The target is a bacterial type II secretion system protein E domain-containing protein from Enterobacterales.

Target sequence: MIDLTGVYHKRCVVLSTLHTNSAAGAVTRLRDMGVEPFLLATSLLGVMAQRLVRKLCPQCRRPVTAGAEEPLPAGSQFFRPGGCPACNFTGYRGRTAIHELLLVDDPLRSAILHGEDEAGMTQRLGGATLYQNGLERVLAGITSLEEVTRVTRRS

Starting binder sequence: MDDKEEEIKELIEAFKKWLKEVSKKHKVKFDIDKFIKEVEEQAKEIFDNDDDDDFYIFIVLKI

This is the structural model for those sequences.
């Protein structure tokens, strides 16, 4: 838990962590904690949201070609979990992070100032969401579509 | 055993890279090693949690 009260009385760079559902949700959470929009808009430099996904077992992952139903460019190669003794038949070994990175810019500061909601601020990520970062990991063969869908769910 | 340590190390590397990008973009200096220690402590709690589905957000503020 972070004491934000002391931080806002000094000129310094501070790292804090929050338990929220998204990078845009961090902004909403800070407003709920009593941080005024102007102070937030001038103080926030960056936000990183992270989720953990299981990594595909490199010994048994199976290559698959994306069809029209997958959220990948048609013809792309990706992998599905298999199952072997090395992964105790789960198809996965280890975990890695997928992330959503925000480097605060002037449009985002304006959105914060004007009280835009979580959806509006998420739109300003320009497709650099957890889901898209996760899909990059899927195309790289690191994790599965199932894992990315699981942690980024859904509406 | 080593799975959790490796996962924590990967998270730390991603966070360190992000902090450097924040520092570069905003032209500010801060003690990255101190921030890494805080993240490492938080990461140990995160990886010991039974519920791996929670979002974890790291923010950087300039006051």
């Amino acid at each position: 838990m972070i004491d934000l009260t002391g931080v806002y009385h000094k000129r310094c760079v501070v790292l804090s962590t929050l338990h929220t559902n998204s990078a845009a949700g961090a902004v909403t959470r800070l407003r709920d904690m009593g941080v005024e929009p102007f102070l937030l808009a001038t103080s926030l430099l960056g936000v990183m949201a992270q989720r953990l996904v299981r990594k595909l077992c490199p010994q048994c992952r199976r290559p698959v070609t994306a069809g029209a139903e997958e959220p990948l460019p048609a013809g792309s190669q990706f992998f599905r979990p298999g199952g072997c003794p090395a992964c105790n038949f789960t198809g996965y070994r280890g975990r890695t992070a997928i992330h959503e990175l925000l480097l605060v810019d002037d449009p985002l500061r304006s959105a914060i100032l004007h009280g835009e909601d979580e959806a509006g601020m998420t739109q300003r990520l320009g497709g650099a969401t957890l889901y898209q970062n996760g899909l990059e990991r899927v195309l790289a063969g690191i994790t599965s579509l199932e894992e990315v869908t699981r942690v980024t769910r859904r509406s | 055993m080593d799975d959790k340590e490796e996962e924590i190390k990967e998270l730390i590397e991603a966070f360190k890279k992000w902090l450097k990008e924040v520092s570069k973009k905003h032209k500010v200096k801060f003690d990255i090693d101190k921030f890494i220690k805080e993240v490492e402590e938080q990461a140990k709690e995160i990886f010991d949690n039974d519920d791996d589905d929670d979002f974890y957000i790291f923010i950087v503020l300039k006051i």

All structures and binding changes described here are computational predictions, not experimental observations.

K62P: predicted to be a worse binder than the starting design. In the binder's strand, K62 makes backbone hydrogen bonds with target S43 and rests against target L45. With proline there, the model cannot place the binder reliably. Proline lacks an amide hydrogen and restricts the backbone, so it plausibly disrupts strand pairing. The starting design remains the incumbent, the best design so far.

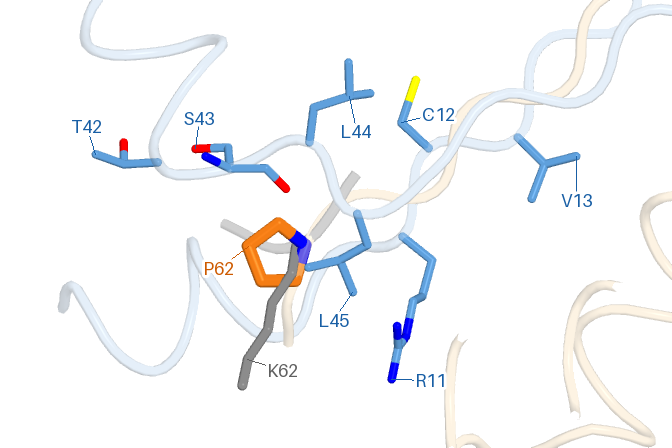
K62P near target S43, L44 and L45, with the old side chain in gray, the new one in orange and target residues in blue. Only one of the repeated predictions is pictured each time, with dashes for its possible hydrogen bonds; a bond that most other predictions lack is treated as absent in the text.

For W18F, E38Q and V60I together, predicted binding is greatly improved relative to the incumbent. In the binder's first helix, F18 keeps tryptophan's contacts with target G46, V47, M48 and L101 and adds L103. In the strand, I60 keeps its backbone bonds to target L45 and G46 and also reaches V14. Q38, in the second helix, only grazes the target, as glutamate did. Better hydrophobic fit is a reasonable explanation, though no single mutation can take the credit. All three are carried forward.

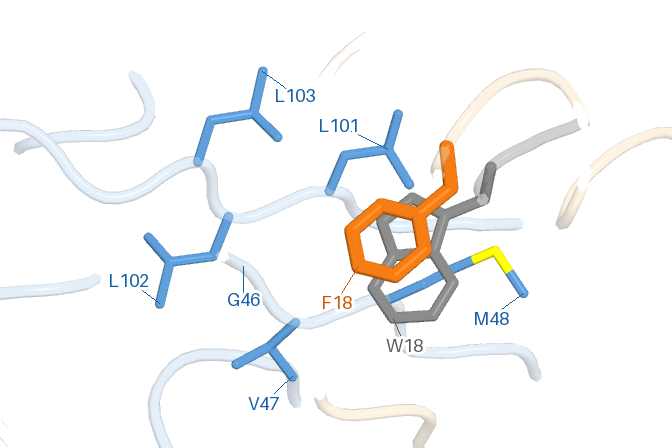
W18F beside target G46, V47, M48, L101 and L103.

The E10N, I59F and L61D mutant is predicted to be about as able to bind as the incumbent. Binder N10 loses glutamate's hydrogen bonds to target T96 and A97. In the strand, F59 retains target L30 and V47 and adds L44, while D61 gives up L44 but stays against S43. The pose shifts, and both strand positions change backbone partners. Gains may be offsetting losses. The incumbent stays.

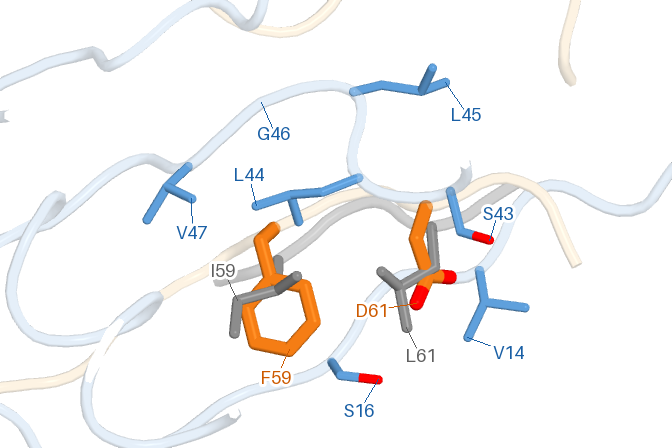
I59F and L61D with target V14, S16, S43, L44 and V47.

F18L, K25N and K34I: a much worse binder by prediction, so none is kept. Binder L18 still touches target M48 and L101 but no longer reaches G46, V47 or L103. Farther along that helix, N25 trades lysine's contacts with target L103 and D105 for a hydrogen bond to the V104 backbone. In the second helix, I34 loses target V7. Leucine may be too small to cover the hydrophobic patch, although the other mutations could contribute.

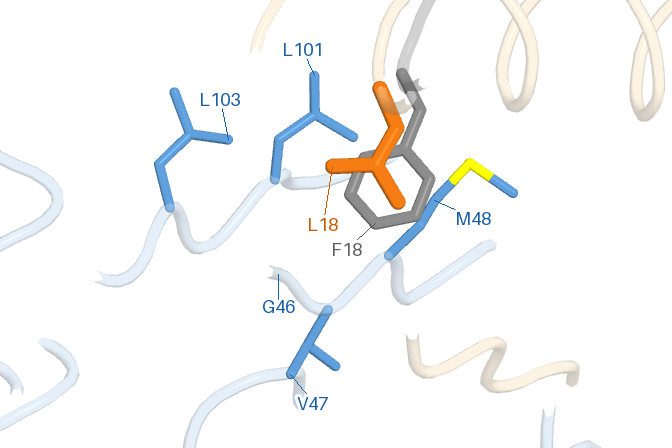
F18L with target G46, V47, M48, L101 and L103.

With K4V and E7K, both in the first helix, computed binding is greatly weakened and the incumbent stands. V4 removes a positive charge near target R95, which ought to help electrostatically. However, K7 breaks glutamate's salt bridge with that same arginine and only brushes target L52. Reversing the charge beside a basic target residue is the likelier cause, but it is not tested alone.

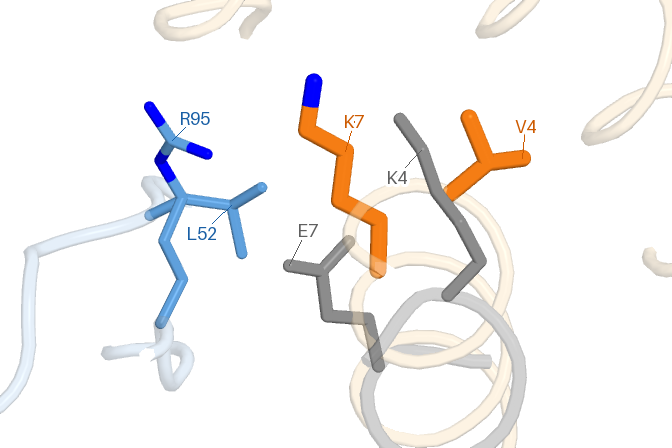
E7K and K4V near target L52 and R95.

The F30W and K34V mutant is expected to bind about as well as the incumbent. In the loop between the binder's helices, W30 keeps phenylalanine's contact with target C12 and extends to H9 and K10. V34 touches target H9 where lysine touched V7. Meanwhile, binder I57 and I59 lose some hydrophobic contacts, which may cancel any benefit of the larger ring. Neither mutation is adopted.

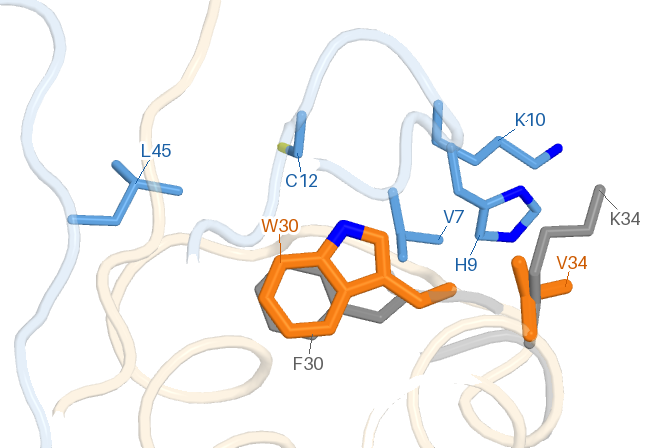
F30W and K34V beside target V7, H9, K10 and C12.

K4Q and F35Y: no appreciable change in predicted binding, and no change of incumbent. Binder Q4 removes the like charge near target R95 and makes no lasting contact. In the second helix, Y35 stays against target C12 and V14, loses V7 and gains a hydrogen bond to the C12 backbone. Losing K4 appears tolerable here, which supports suspecting E7K in the K4V and E7K pair.

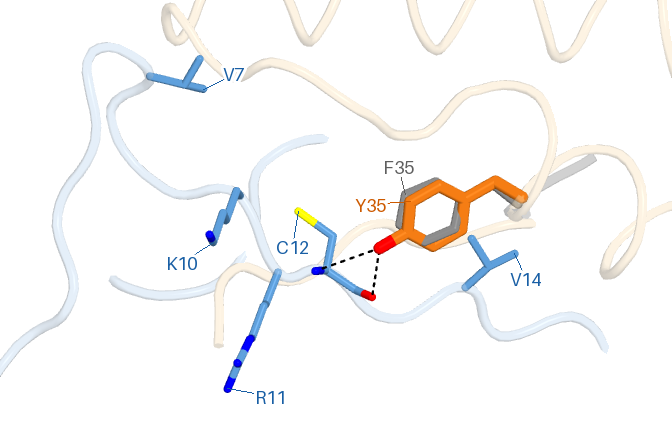
F35Y with target V7, C12 and V14.

For F18D alone, the prediction is binding greatly weakened relative to the incumbent. Aspartate remains beside target M48 and L101 but loses G46, V47 and L103, as leucine did. Binder A14 also loses target M48 and H99. This single mutation shows that position 18 matters in the model. A short, charged side chain probably both underfills the patch and pays to shed its water there. F18 is retained.

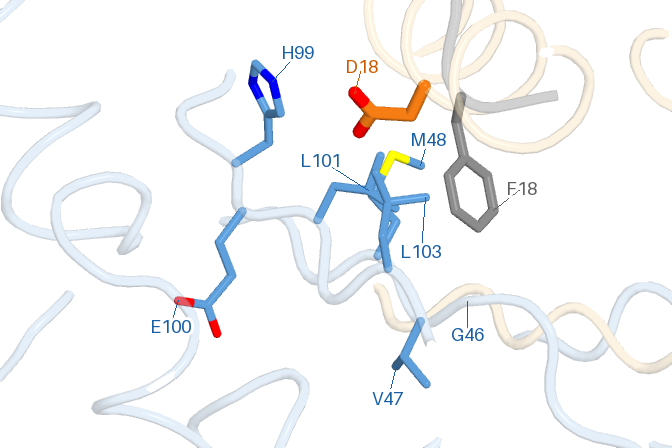
F18D among target G46, V47, M48, L101 and L103.

The V22L and I59L mutant is predicted to leave the binder about as able to bind. In the first helix, L22 keeps target L45 and adds L103. In the strand, L59 keeps target V47 and gains L44, but loses L30 and both the side-chain and backbone contacts with L15. These conservative swaps seem to redistribute hydrophobic contact without improving it, and the incumbent holds.

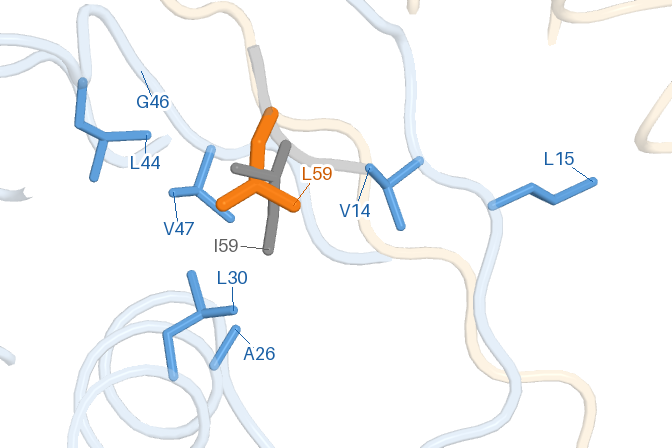
I59L near target L15, L30, L44 and V47.

F58I: a worse binder in the model. Binder F58 lies against target V14, S16 and M48. Isoleucine preserves the backbone pairing and side-chain contact with M48, but exchanges the other partners for L15. Binder A14 and F15 lose target contacts too. Although isoleucine generally suits strands, the broad ring probably fills this space better, and it is kept.

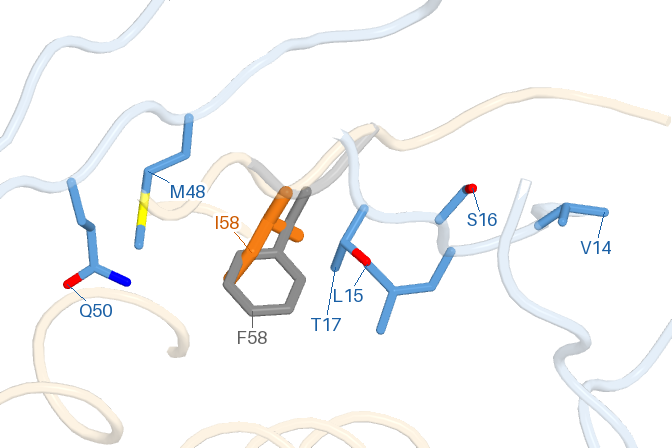
F58I with target V14, L15, S16 and M48.

With A14N, computed binding is essentially unchanged relative to the incumbent. In the first helix, alanine touches target M48 and H99. Asparagine keeps M48, loses H99 and forms a hydrogen bond with Q50, while binder Q42 loses its bond to target S16. A new hydrogen bond need not be a net gain, since both partners must give up bonds to water. Alanine stays.

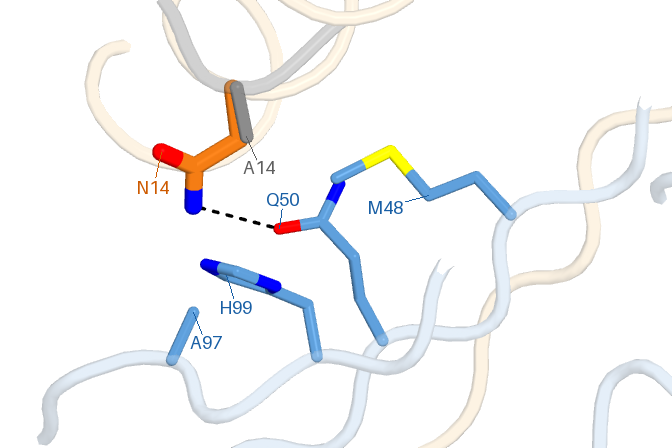
A14N beside target M48, Q50 and H99.

The L61F mutant is expected to be about as able to bind as the incumbent. Binder F61 keeps the backbone pairing with target V13 and the contacts with S43 and L44, and it also reaches L30 and L40. Binder I57 loses target A26 and binder K34 loses target V7. The added contacts bring no evident reward, and since aspartate was also tolerated in a combination, this position seems permissive. Leucine remains.

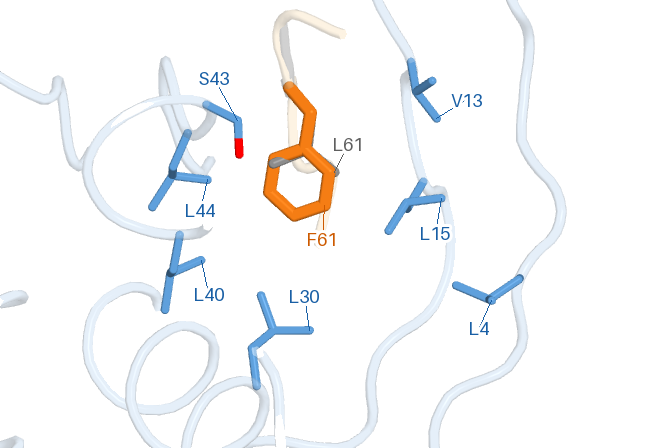
L61F with target V13, L30, L40, S43 and L44.

Y56V and I57T: predicted to be a much better binder. At the start of the binder's strand, V56 retains a backbone hydrogen bond to target Q50 and gains contact with T17. Isoleucine 57 touched target L18, A26 and A49. Threonine keeps A49, pairs its backbone with L18 and hydrogen-bonds to both the side chain and backbone of T20. Both new residues are β-branched and favor strands, and threonine's hydroxyl suits the polar loop nearby. The pose also shifts, costing binder E7 its salt bridge with target R95, so the gain cannot be assigned to one contact. This mutant becomes the incumbent.

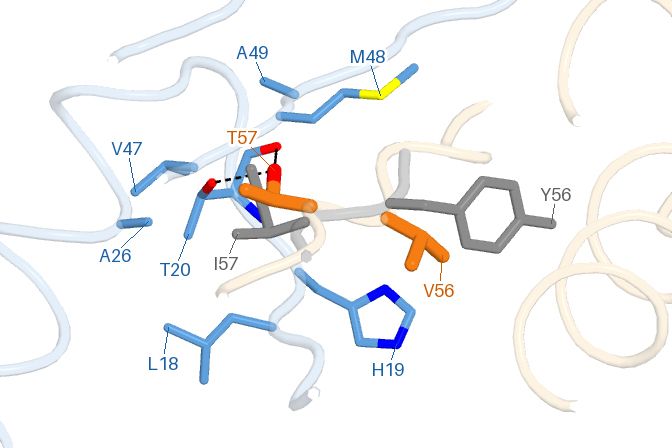
I57T and Y56V near target L18, H19, T20, A26 and A49.

For I60E, predicted binding is greatly weakened relative to the new incumbent. Binder I60 nestles against target L15 and L45 and pairs its backbone with L45 and G46. Glutamate loses all of these, leaving backbone pairing with target V14 instead. A carboxylate is probably unwelcome among these hydrophobic side chains, and its presence seems to disturb the strand's alignment. Isoleucine is kept.

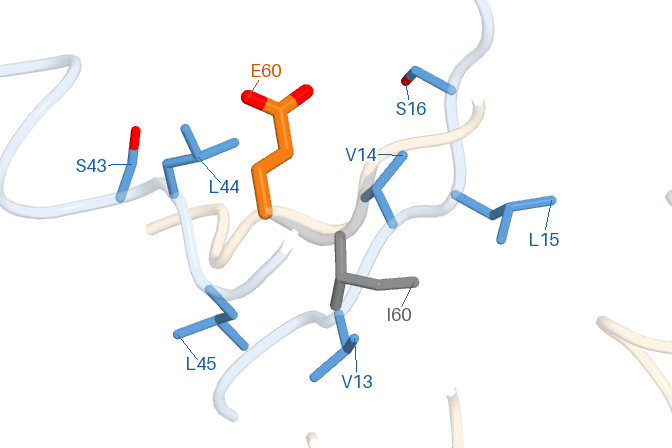
I60E with target V14, L15 and L45.

The F55N mutant is predicted to be better able to bind the target. In the loop leading into the binder's strand, asparagine preserves phenylalanine's contacts with target H19, T20 and R51, including backbone pairing with T20, and adds a hydrogen bond to N21. Neighboring binder D54 gains a salt bridge with target R51 and a hydrogen bond to the L52 backbone. A small polar residue appears to suit this polar surface and may let the loop settle closer. F55N is carried forward.

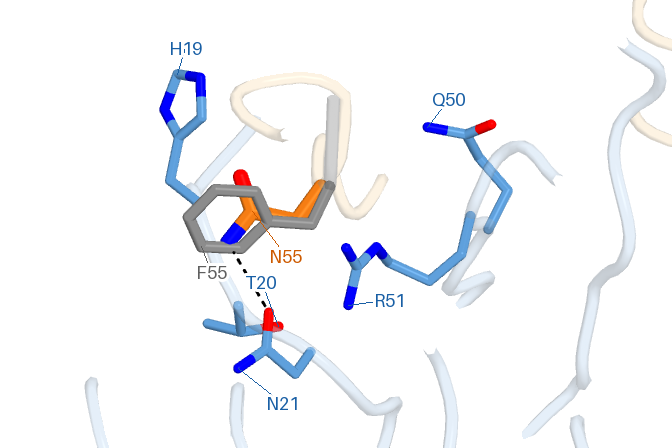
F55N beside target H19, T20, N21 and R51.

L11Q, F18K and F47R: a much worse binder by prediction. In the incumbent, L11 touches target Q50, F18 covers the patch around target M48 and L101, and F47, in the second helix, rests on target L52. The mutant has no dependable modelled placement, so its contacts are unknown. A charge at position 18 is suspect after F18D, but replacing these hydrophobic residues together could also destabilize the binder's fold. None is adopted.

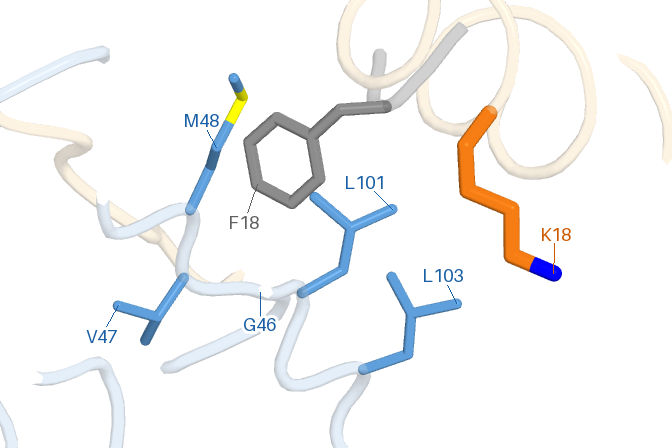
F18K, laid onto the earlier design's pose, with target G46, V47, M48, L101 and L103.

With E21R, D54E and V56A, computed binding is weakened relative to the incumbent. Binder R21 keeps target L103 and adds L101. E54 only skims target R51 and L52, losing aspartate's salt bridge and hydrogen bonds despite carrying the same charge. A56 bonds through its backbone to target Q50 but loses T17. Binder D3 and E7 also lose their salt bridges with target K55. Side-chain length may matter in this loop, though the mutations are not separated. The incumbent stays.

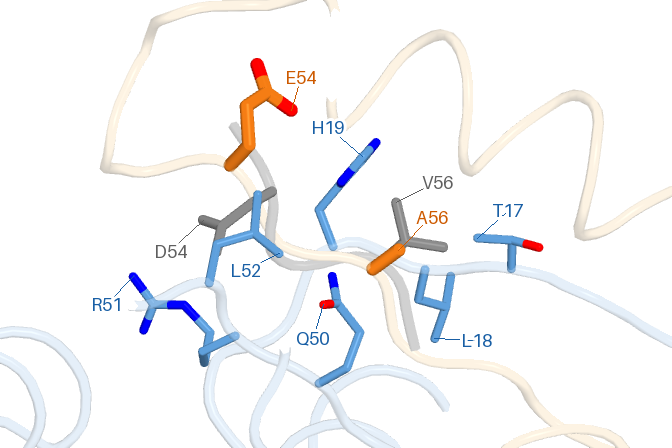
V56A and D54E with target T17, Q50, R51 and L52.

The best design overall is the one reached with F55N. It carries W18F, E38Q, F55N, Y56V, I57T and V60I, has a confidently modelled interface and is predicted to bind much better than the start.

Final binder sequence: MDDKEEEIKELIEAFKKFLKEVSKKHKVKFDIDKFIKQVEEQAKEIFDNDDDDDNVTFIILKI

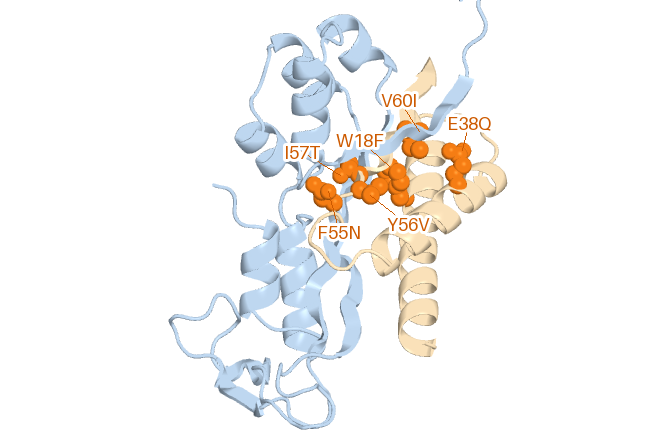
The whole final complex, with the target in pale blue, the binder in pale orange and side chains that differ from the start as orange spheres.

The predictions favor a binder whose strand pairs with target backbone on both sides, along C12 to T20 and S43 to Q50. That strand does best with a ring at position 58, near target L15, and a branched hydrophobic residue at 60, against target L15 and L45. Positions 59 and 61 appear more forgiving. From the first helix, the model favors an aromatic residue at 18, phenylalanine in the best design, covering target G46, V47, M48, L101 and L103.

Around the strand's entrance, the predicted preference is for smaller and mostly polar side chains. Binder D54 pairs with target R51, N55 bonds to target N21, and the V56 and T57 pair meets target T17 and T20. An acid at binder position 7 also seems to suit the basic surface around target K55 and R95.

The predictions argue against charges at binder positions 18 and 60, a smaller residue at 58, proline at 62 and, less certainly, leucine at 18, lysine at 7 or a longer acid at 54. Extra bulk at 30 or 61 and extra hydrogen bonds at 14 or 35 bring no computed advantage in the mutants tried.